Mutations in a minibinder designed against a Bacilli integrase

Target, the integrase or one domain of it: MRIQMRLSKEARVVLEELKLEYLKKGEDKTSGVIVDEIFKHFSSNFQKVDWKSVQSAPKFNEILADYTSVNPTTLNLSNSTISTMSYIRDHFNYILDMKRTVYRSFVIRLVLKAYKLEKEGTDIYL

Starting binder, 87 residues: SRKKLIDIIYVYIKFFEKVVADKVAKGLDSSEAESTVDEAHDLLDDGKPKKSFKLLYNAKKKNKSDIYKKHSAELKKKVAEAKKKHQ

This is the structural model for those sequences.
Amino acid sequence: MRIQMRLSKEARVVLEELKLEYLKKGEDKTSGVIVDEIFKHFSSNFQKVDWKSVQSAPKFNEILADYTSVNPTTLNLSNSTISTMSYIRDHFNYILDMKRTVYRSFVIRLVLKAYKLEKEGTDIYL
Amino acid sequence: SRKKLIDIIYVYIKFFEKVVADKVAKGLDSSEAESTVDEAHDLLDDGKPKKSFKLLYNAKKKNKSDIYKKHSAELKKKVAEAKKKHQ
Repeated sequence: MRIQMRLSKEARVVLEELKLEYLKKGEDKTSGVIVDEIFKHFSSNFQKVDWKSVQSAPKFNEILADYTSVNPTTLNLSNSTISTMSYIRDHFNYILDMKRTVYRSFVIRLVLKAYKLEKEGTDIYL
Repeated sequence: SRKKLIDIIYVYIKFFEKVVADKVAKGLDSSEAESTVDEAHDLLDDGKPKKSFKLLYNAKKKNKSDIYKKHSAELKKKVAEAKKKHQ
């Protein structure tokens, strides 16, 4: 599924950093494939993630801050990623006590922050 | 005033939420409009209402589709009401 989404500057930087890491291993992955793999990583265990602690963590907090990005990022996402994103969005609405409706841009950014924290050695699980 | 600006921002957010709902109902890609709402709220939460308004205003100005046009008259009316409230 092809979507056009504005992401924070720092979320886009994270995706480019991950693309570079895979390229160094000889794998030329798109941003959509990287997002698919990250959502697959969380698909069976996202209820076990301490999303409140991920959201409040000071490290990588810039991923959550929205900047004035004028152009959307095109993401070609699998149907399983779209479904997982919907389930995680619903989960966030129950556990984060958000004072607003959250949409998929927020979901991707918080999931990317969780992935970065875990990759850097932070315990993100309940 | 800050209070006037924040009221106008929420009027714009409601406009974009209606655009999202219409796009979803029509099976269209709503992700850009969704991003605008998420970003506007994040900027408000970060204490940056001027940037939030600039984002919303530019996103509205940029979009010329029928769904955006459908809701534009109500947006203009609600913005005028918000400005009058704070006179």

The site spans target residues Ile3 to Arg6 and Arg100 to Arg109. The binder meets it mainly with helix 2, whose acidic side chains face several target arginines. All structures and effects on binding are computational predictions, not measurements. Each step is compared with the working design, the best so far.

Step 1 introduces S35Q and D46P. In the binder, Ser35 hydrogen-bonds to the target's Arg6 backbone, while loop residue Asp46 has no steady contact. The modelled interaction gets stronger, and both mutations are kept. Gln35 retains the bond and also reaches target Met5 and Ser105, and binder Glu17 gains a bond to target Thr101. The added reach may help, although Pro46 could contribute without touching the target.

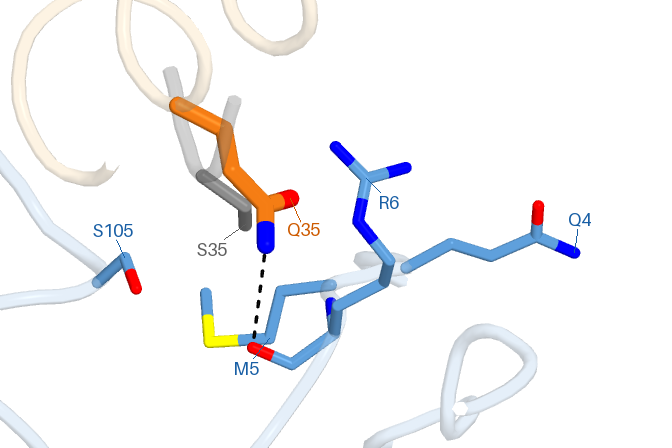
S35Q beside target Gln4, Met5, Arg6 and Ser105, with old side chains gray, new ones orange and target residues blue in all close-ups. Here and below, any dashes link polar atoms that lie close in one sampled model; only those that persist from model to model count as bonds in the text.

Step 2 combines V11A, A33V and V37S. Of the old residues, only Val37 steadily touches the target, at Tyr103. The predicted effect is strongly negative. Ser37 still meets the ring, but a small polar group probably covers it less well. The other mutations may disturb the binder's own packing.

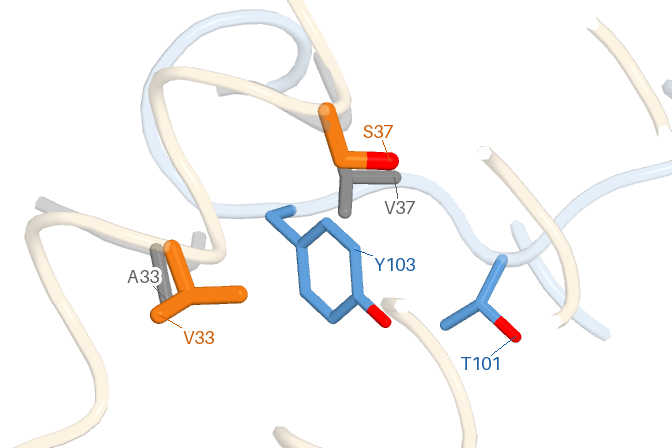
V37S and A33V with target Thr101 and Tyr103.

Step 3 tests D38E and H41N. Asp38 pairs with target Arg100 and hydrogen-bonds to the backbone of Tyr103, Ser105 and Phe106, while His41 rests against Arg100. The variant is far inferior by the score. It has no reliable placement on the target, so contacts cannot show which mutation is responsible.

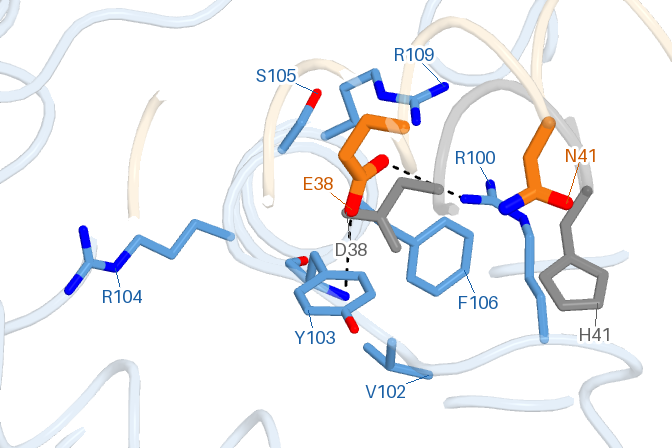
D38E and H41N near target Arg100, Tyr103, Ser105 and Phe106.

Step 4 makes Q35D and H41G, replacing the glutamine against target Met5, Arg6 and Ser105 and the histidine against Arg100. The predicted effect is positive, and both are carried forward. Asp35 keeps the Met5 and Arg6 contacts, Gly41 only grazes Arg100, and binder Glu17 adds a bond to the target's Thr101 backbone. Removing the histidine may let the binder settle differently, but neither mutation is tested alone.

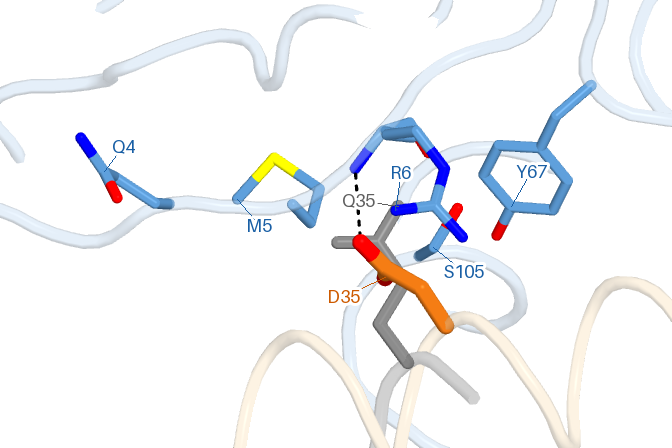
Q35D beside target Met5, Arg6 and Ser105.

Step 5 brings D35W, V37I and D38M to helix 2, at positions facing target Arg6, Tyr103 and the backbone around Ser105. The modelled interaction gets much weaker, and the docking becomes uncertain. Methionine cannot reproduce the hydrogen bonds of the Asp38 carboxylate, and tryptophan may crowd the site.

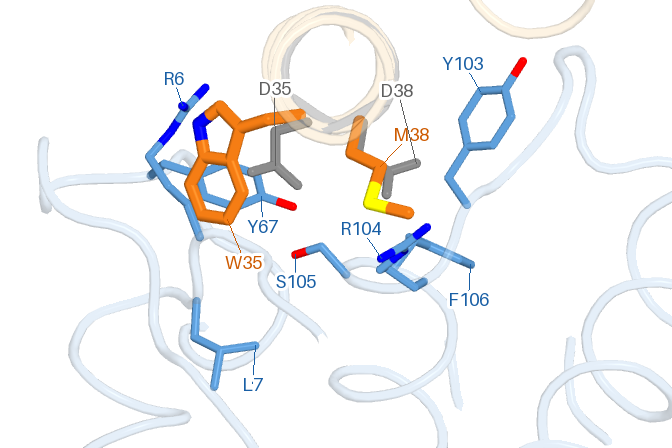
D38M and D35W, overlaid on the earlier pose, with target Arg6, Tyr103, Ser105 and Phe106.

Step 6 pairs E39R with D42M. Glu39 forms a salt bridge with target Arg6 and touches Tyr67, and Asp42 pairs with Arg109. The result is inferior by the score. Arg39 now lies against target Asp66, Met42 meets Leu64 and Phe106, and binder Glu34 and Asp38 also lose salt bridges. Reversing a charge beside Arg6 is a plausible cause.

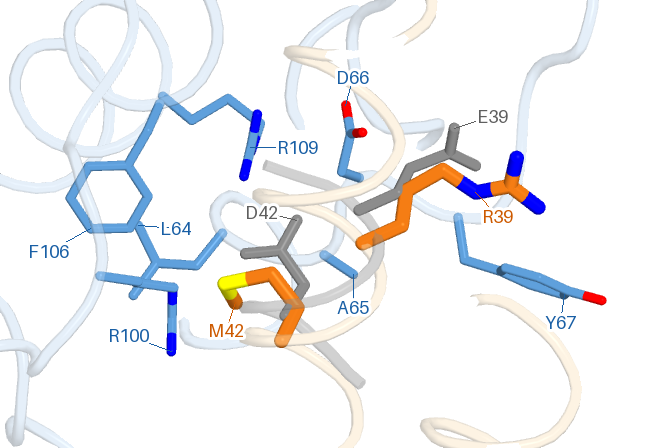
D42M and E39R with target Leu64, Asp66, Phe106 and Arg109.

In step 7 the mutations are E32H and E34N. Glu32 only brushes target Arg6, whereas Glu34 lies against Tyr103 and pairs with Arg104. The predicted effect is sharply negative, with no dependable binding arrangement. Losing two acids opposite a basic surface, or shortening the side chain beside Tyr103, may explain it.

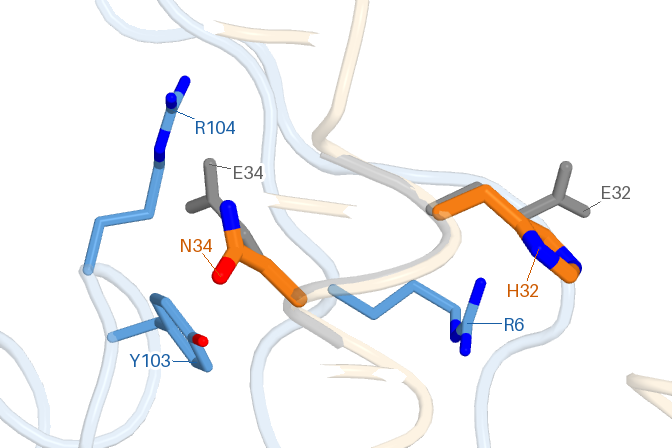
E34N and E32H, overlaid on the earlier pose, with target Arg6, Tyr103 and Arg104.

Step 8 applies V37E and E39Q to the valine on target Tyr103 and the glutamate paired with Arg6. By the score, this variant is greatly inferior, and its position on the target is unresolved. It likely suffers from putting a charge in a nonpolar contact while removing one from a salt bridge.

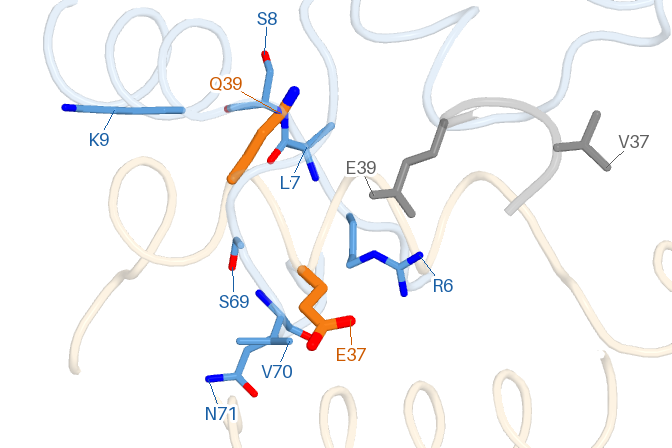
E39Q and V37E, overlaid on the earlier pose, with target Arg6 to Lys9.

Step 9 joins E17Q and V20M in helix 1 with E39D. Glu17 hydrogen-bonds to target Thr101, Val20 touches Tyr103, and Glu39 pairs with Arg6. The modelled interaction weakens greatly, leaving no trustworthy complex. Asp39 keeps the charge but may lack the reach, and either helix 1 mutation could also be costly.

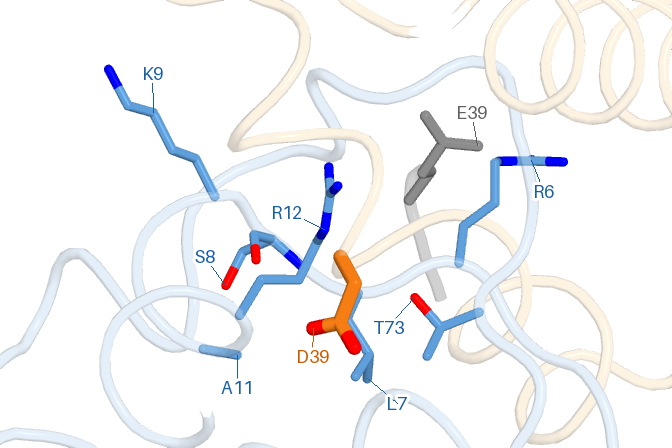
E39D, overlaid on the earlier pose, with target Arg6 to Lys9.

Step 10 tries D38E with L43M. Asp38 holds the target backbone at Tyr103, Ser105 and Phe106, and Leu43 touches Asp66. The predicted effect is neutral, and the working design stays. Glu38 keeps the Tyr103 and Phe106 bonds, loses the one to Ser105, and adds Tyr67 and Arg109; Met43 has no steady contact. Glutamate is thus tolerated here, so the loss in step 3 may reflect Asn41 or the different background.

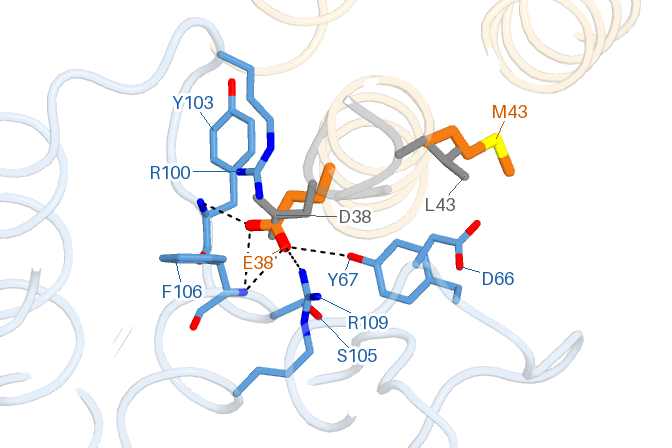
D38E and L43M with target Asp66, Tyr67, Tyr103, Phe106 and Arg109.

Step 11 introduces D35N, T36I and D42A. Asp35 contacts target Met5 and Arg6, Thr36 skims Arg6, and Asp42 pairs with Arg109. The new design is superior by the score, and all three mutations are adopted. Asn35 bonds to the target's Gln4 backbone, Ile36 makes no steady contact, and Ala42 sits against Tyr67. Binder residues 38, 39 and 43 gain contacts with target Tyr67 or Thr68. The small alanine may let this loop approach, offsetting lost salt bridges, including those of binder Glu34 and Asp38.

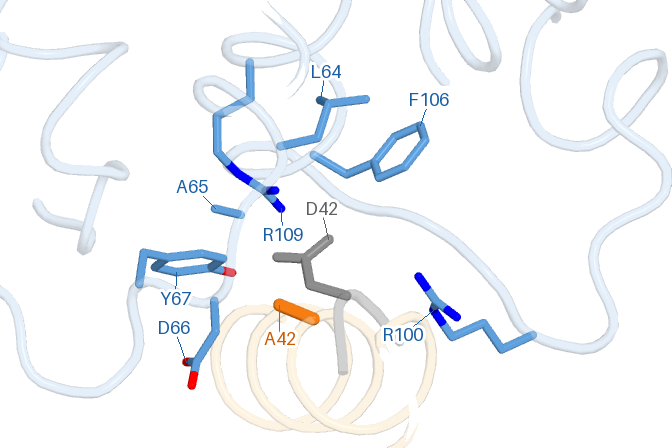
D42A with target Asp66, Tyr67, Phe106 and Arg109.

Step 12 consists of Y10F, D38G and L43V. Tyr10 touches target Lys99, Asp38 makes its backbone bonds, and Leu43 meets Asp66 and Thr68. A large negative effect is predicted, and the binder cannot be placed with confidence. Removal of the Asp38 carboxylate is a likely contributor.

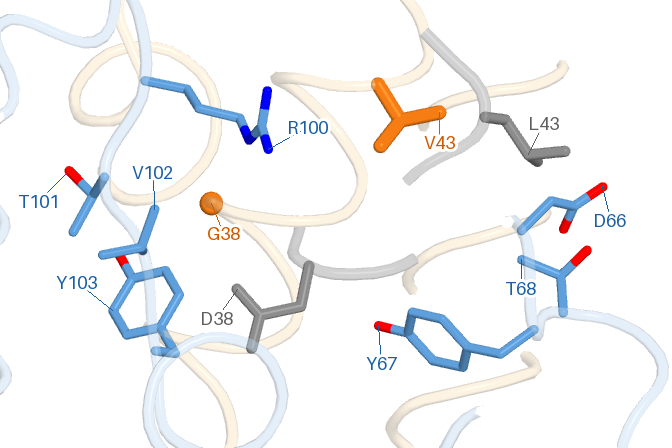
D38G and L43V, overlaid on the earlier pose, with target Asp66, Thr68 and Tyr103.

Step 13 makes L43I and L55A. Both leucines touch target Thr68, Leu55 from helix 3, and Leu43 also meets Asp66. The modelled interaction is much weaker, with an uncertain orientation. Altered branching and a shorter side chain may spoil the surface under this loop, or the packing between the binder's helices.

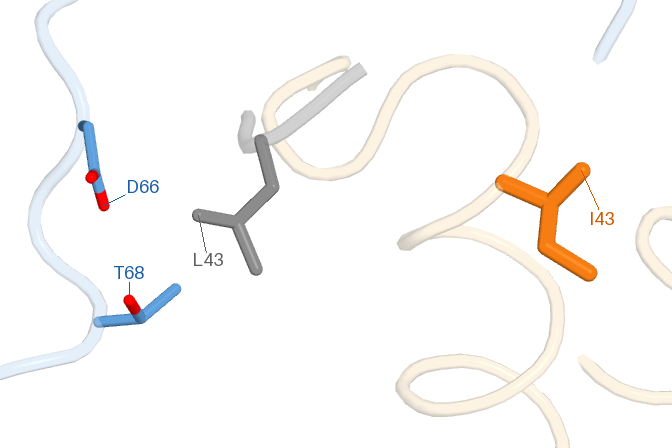
L43I, overlaid on the earlier pose, with target Asp66 and Thr68.

Step 14 combines Y10I, E17K and E39K. The old residues contact target Lys99, Thr101 and Arg6 respectively, and Glu39 also meets Tyr67 and Thr68. The variant scores as far inferior and finds no well-defined docking. Lysines cannot accept hydrogen bonds as glutamates do, and the basic site probably repels them.

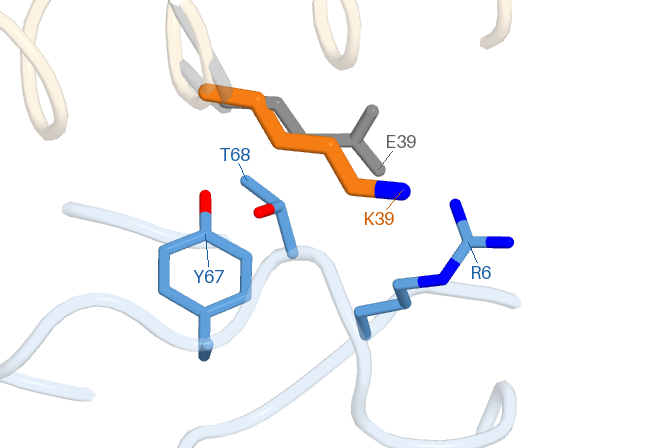
E39K, overlaid on the earlier pose, with target Arg6, Tyr67 and Thr68.

Step 15 tests D45E and E74D. Asp45 pairs with target Arg100, while Glu74 in helix 4 has no steady contact. The modelled interaction is essentially unchanged, and neither mutation is kept. Glu45 preserves the salt bridge, suggesting that either acid can reach the flexible arginine.

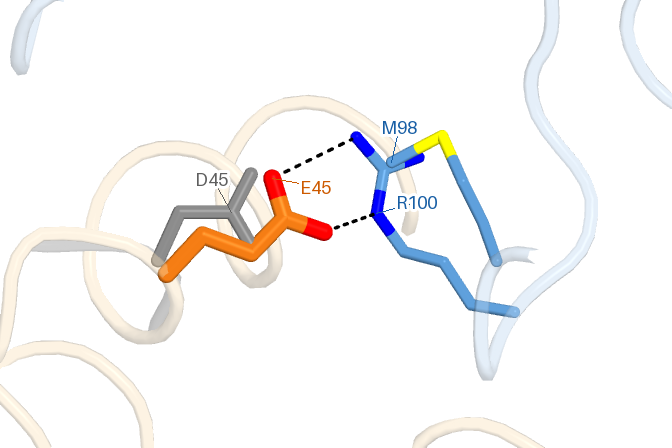
D45E with target Met98 and Arg100.

Step 16 applies L43R and L55Q to the leucines against target Thr68. The predicted effect is heavily negative, and no convincing complex emerges. Arginine might have paired with target Asp66, but making both positions polar probably disrupts a nonpolar patch.

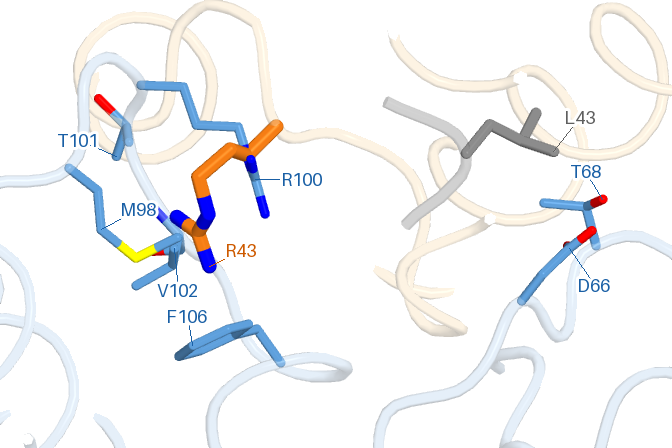
L43R, overlaid on the earlier pose, with target Asp66, Thr68 and Arg100.

The best design comes from step 11 and differs from the start by S35N, T36I, H41G, D42A and D46P. It is far superior to the start by the score, and its interface is predicted with confidence.

Final binder: SRKKLIDIIYVYIKFFEKVVADKVAKGLDSSEAENIVDEAGALLDPGKPKKSFKLLYNAKKKNKSDIYKKHSAELKKKVAEAKKKHQ

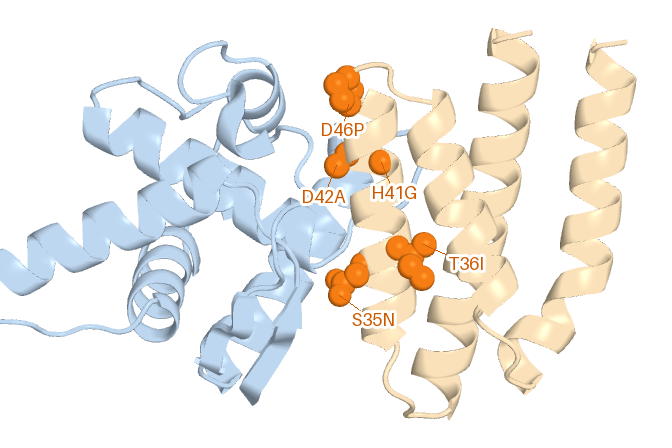
The final complex, with the target pale blue, the binder pale orange and side chains that differ from the start as orange spheres.

The predictions favor an acid at binder position 38 to accept hydrogen bonds from the target backbone around Tyr103 to Phe106. They also favor glutamates at 17 and 39, facing target Thr101 and Arg6, and either acid at 45 for Arg100. Binder Val20, Val37 and Glu34 cover target Tyr103, and leucines at 43 and 55 support Thr68. Small residues at 41 and 42 and a compact polar one at 35 accompany the gains, and not every salt bridge is needed.

Changes to avoid, by these predictions, include positive charge at 17 or 39, loss of the carboxylate at 38, and polar residues at 37, 43 or 55. Because every step changes several residues, these preferences remain inferences about individual positions.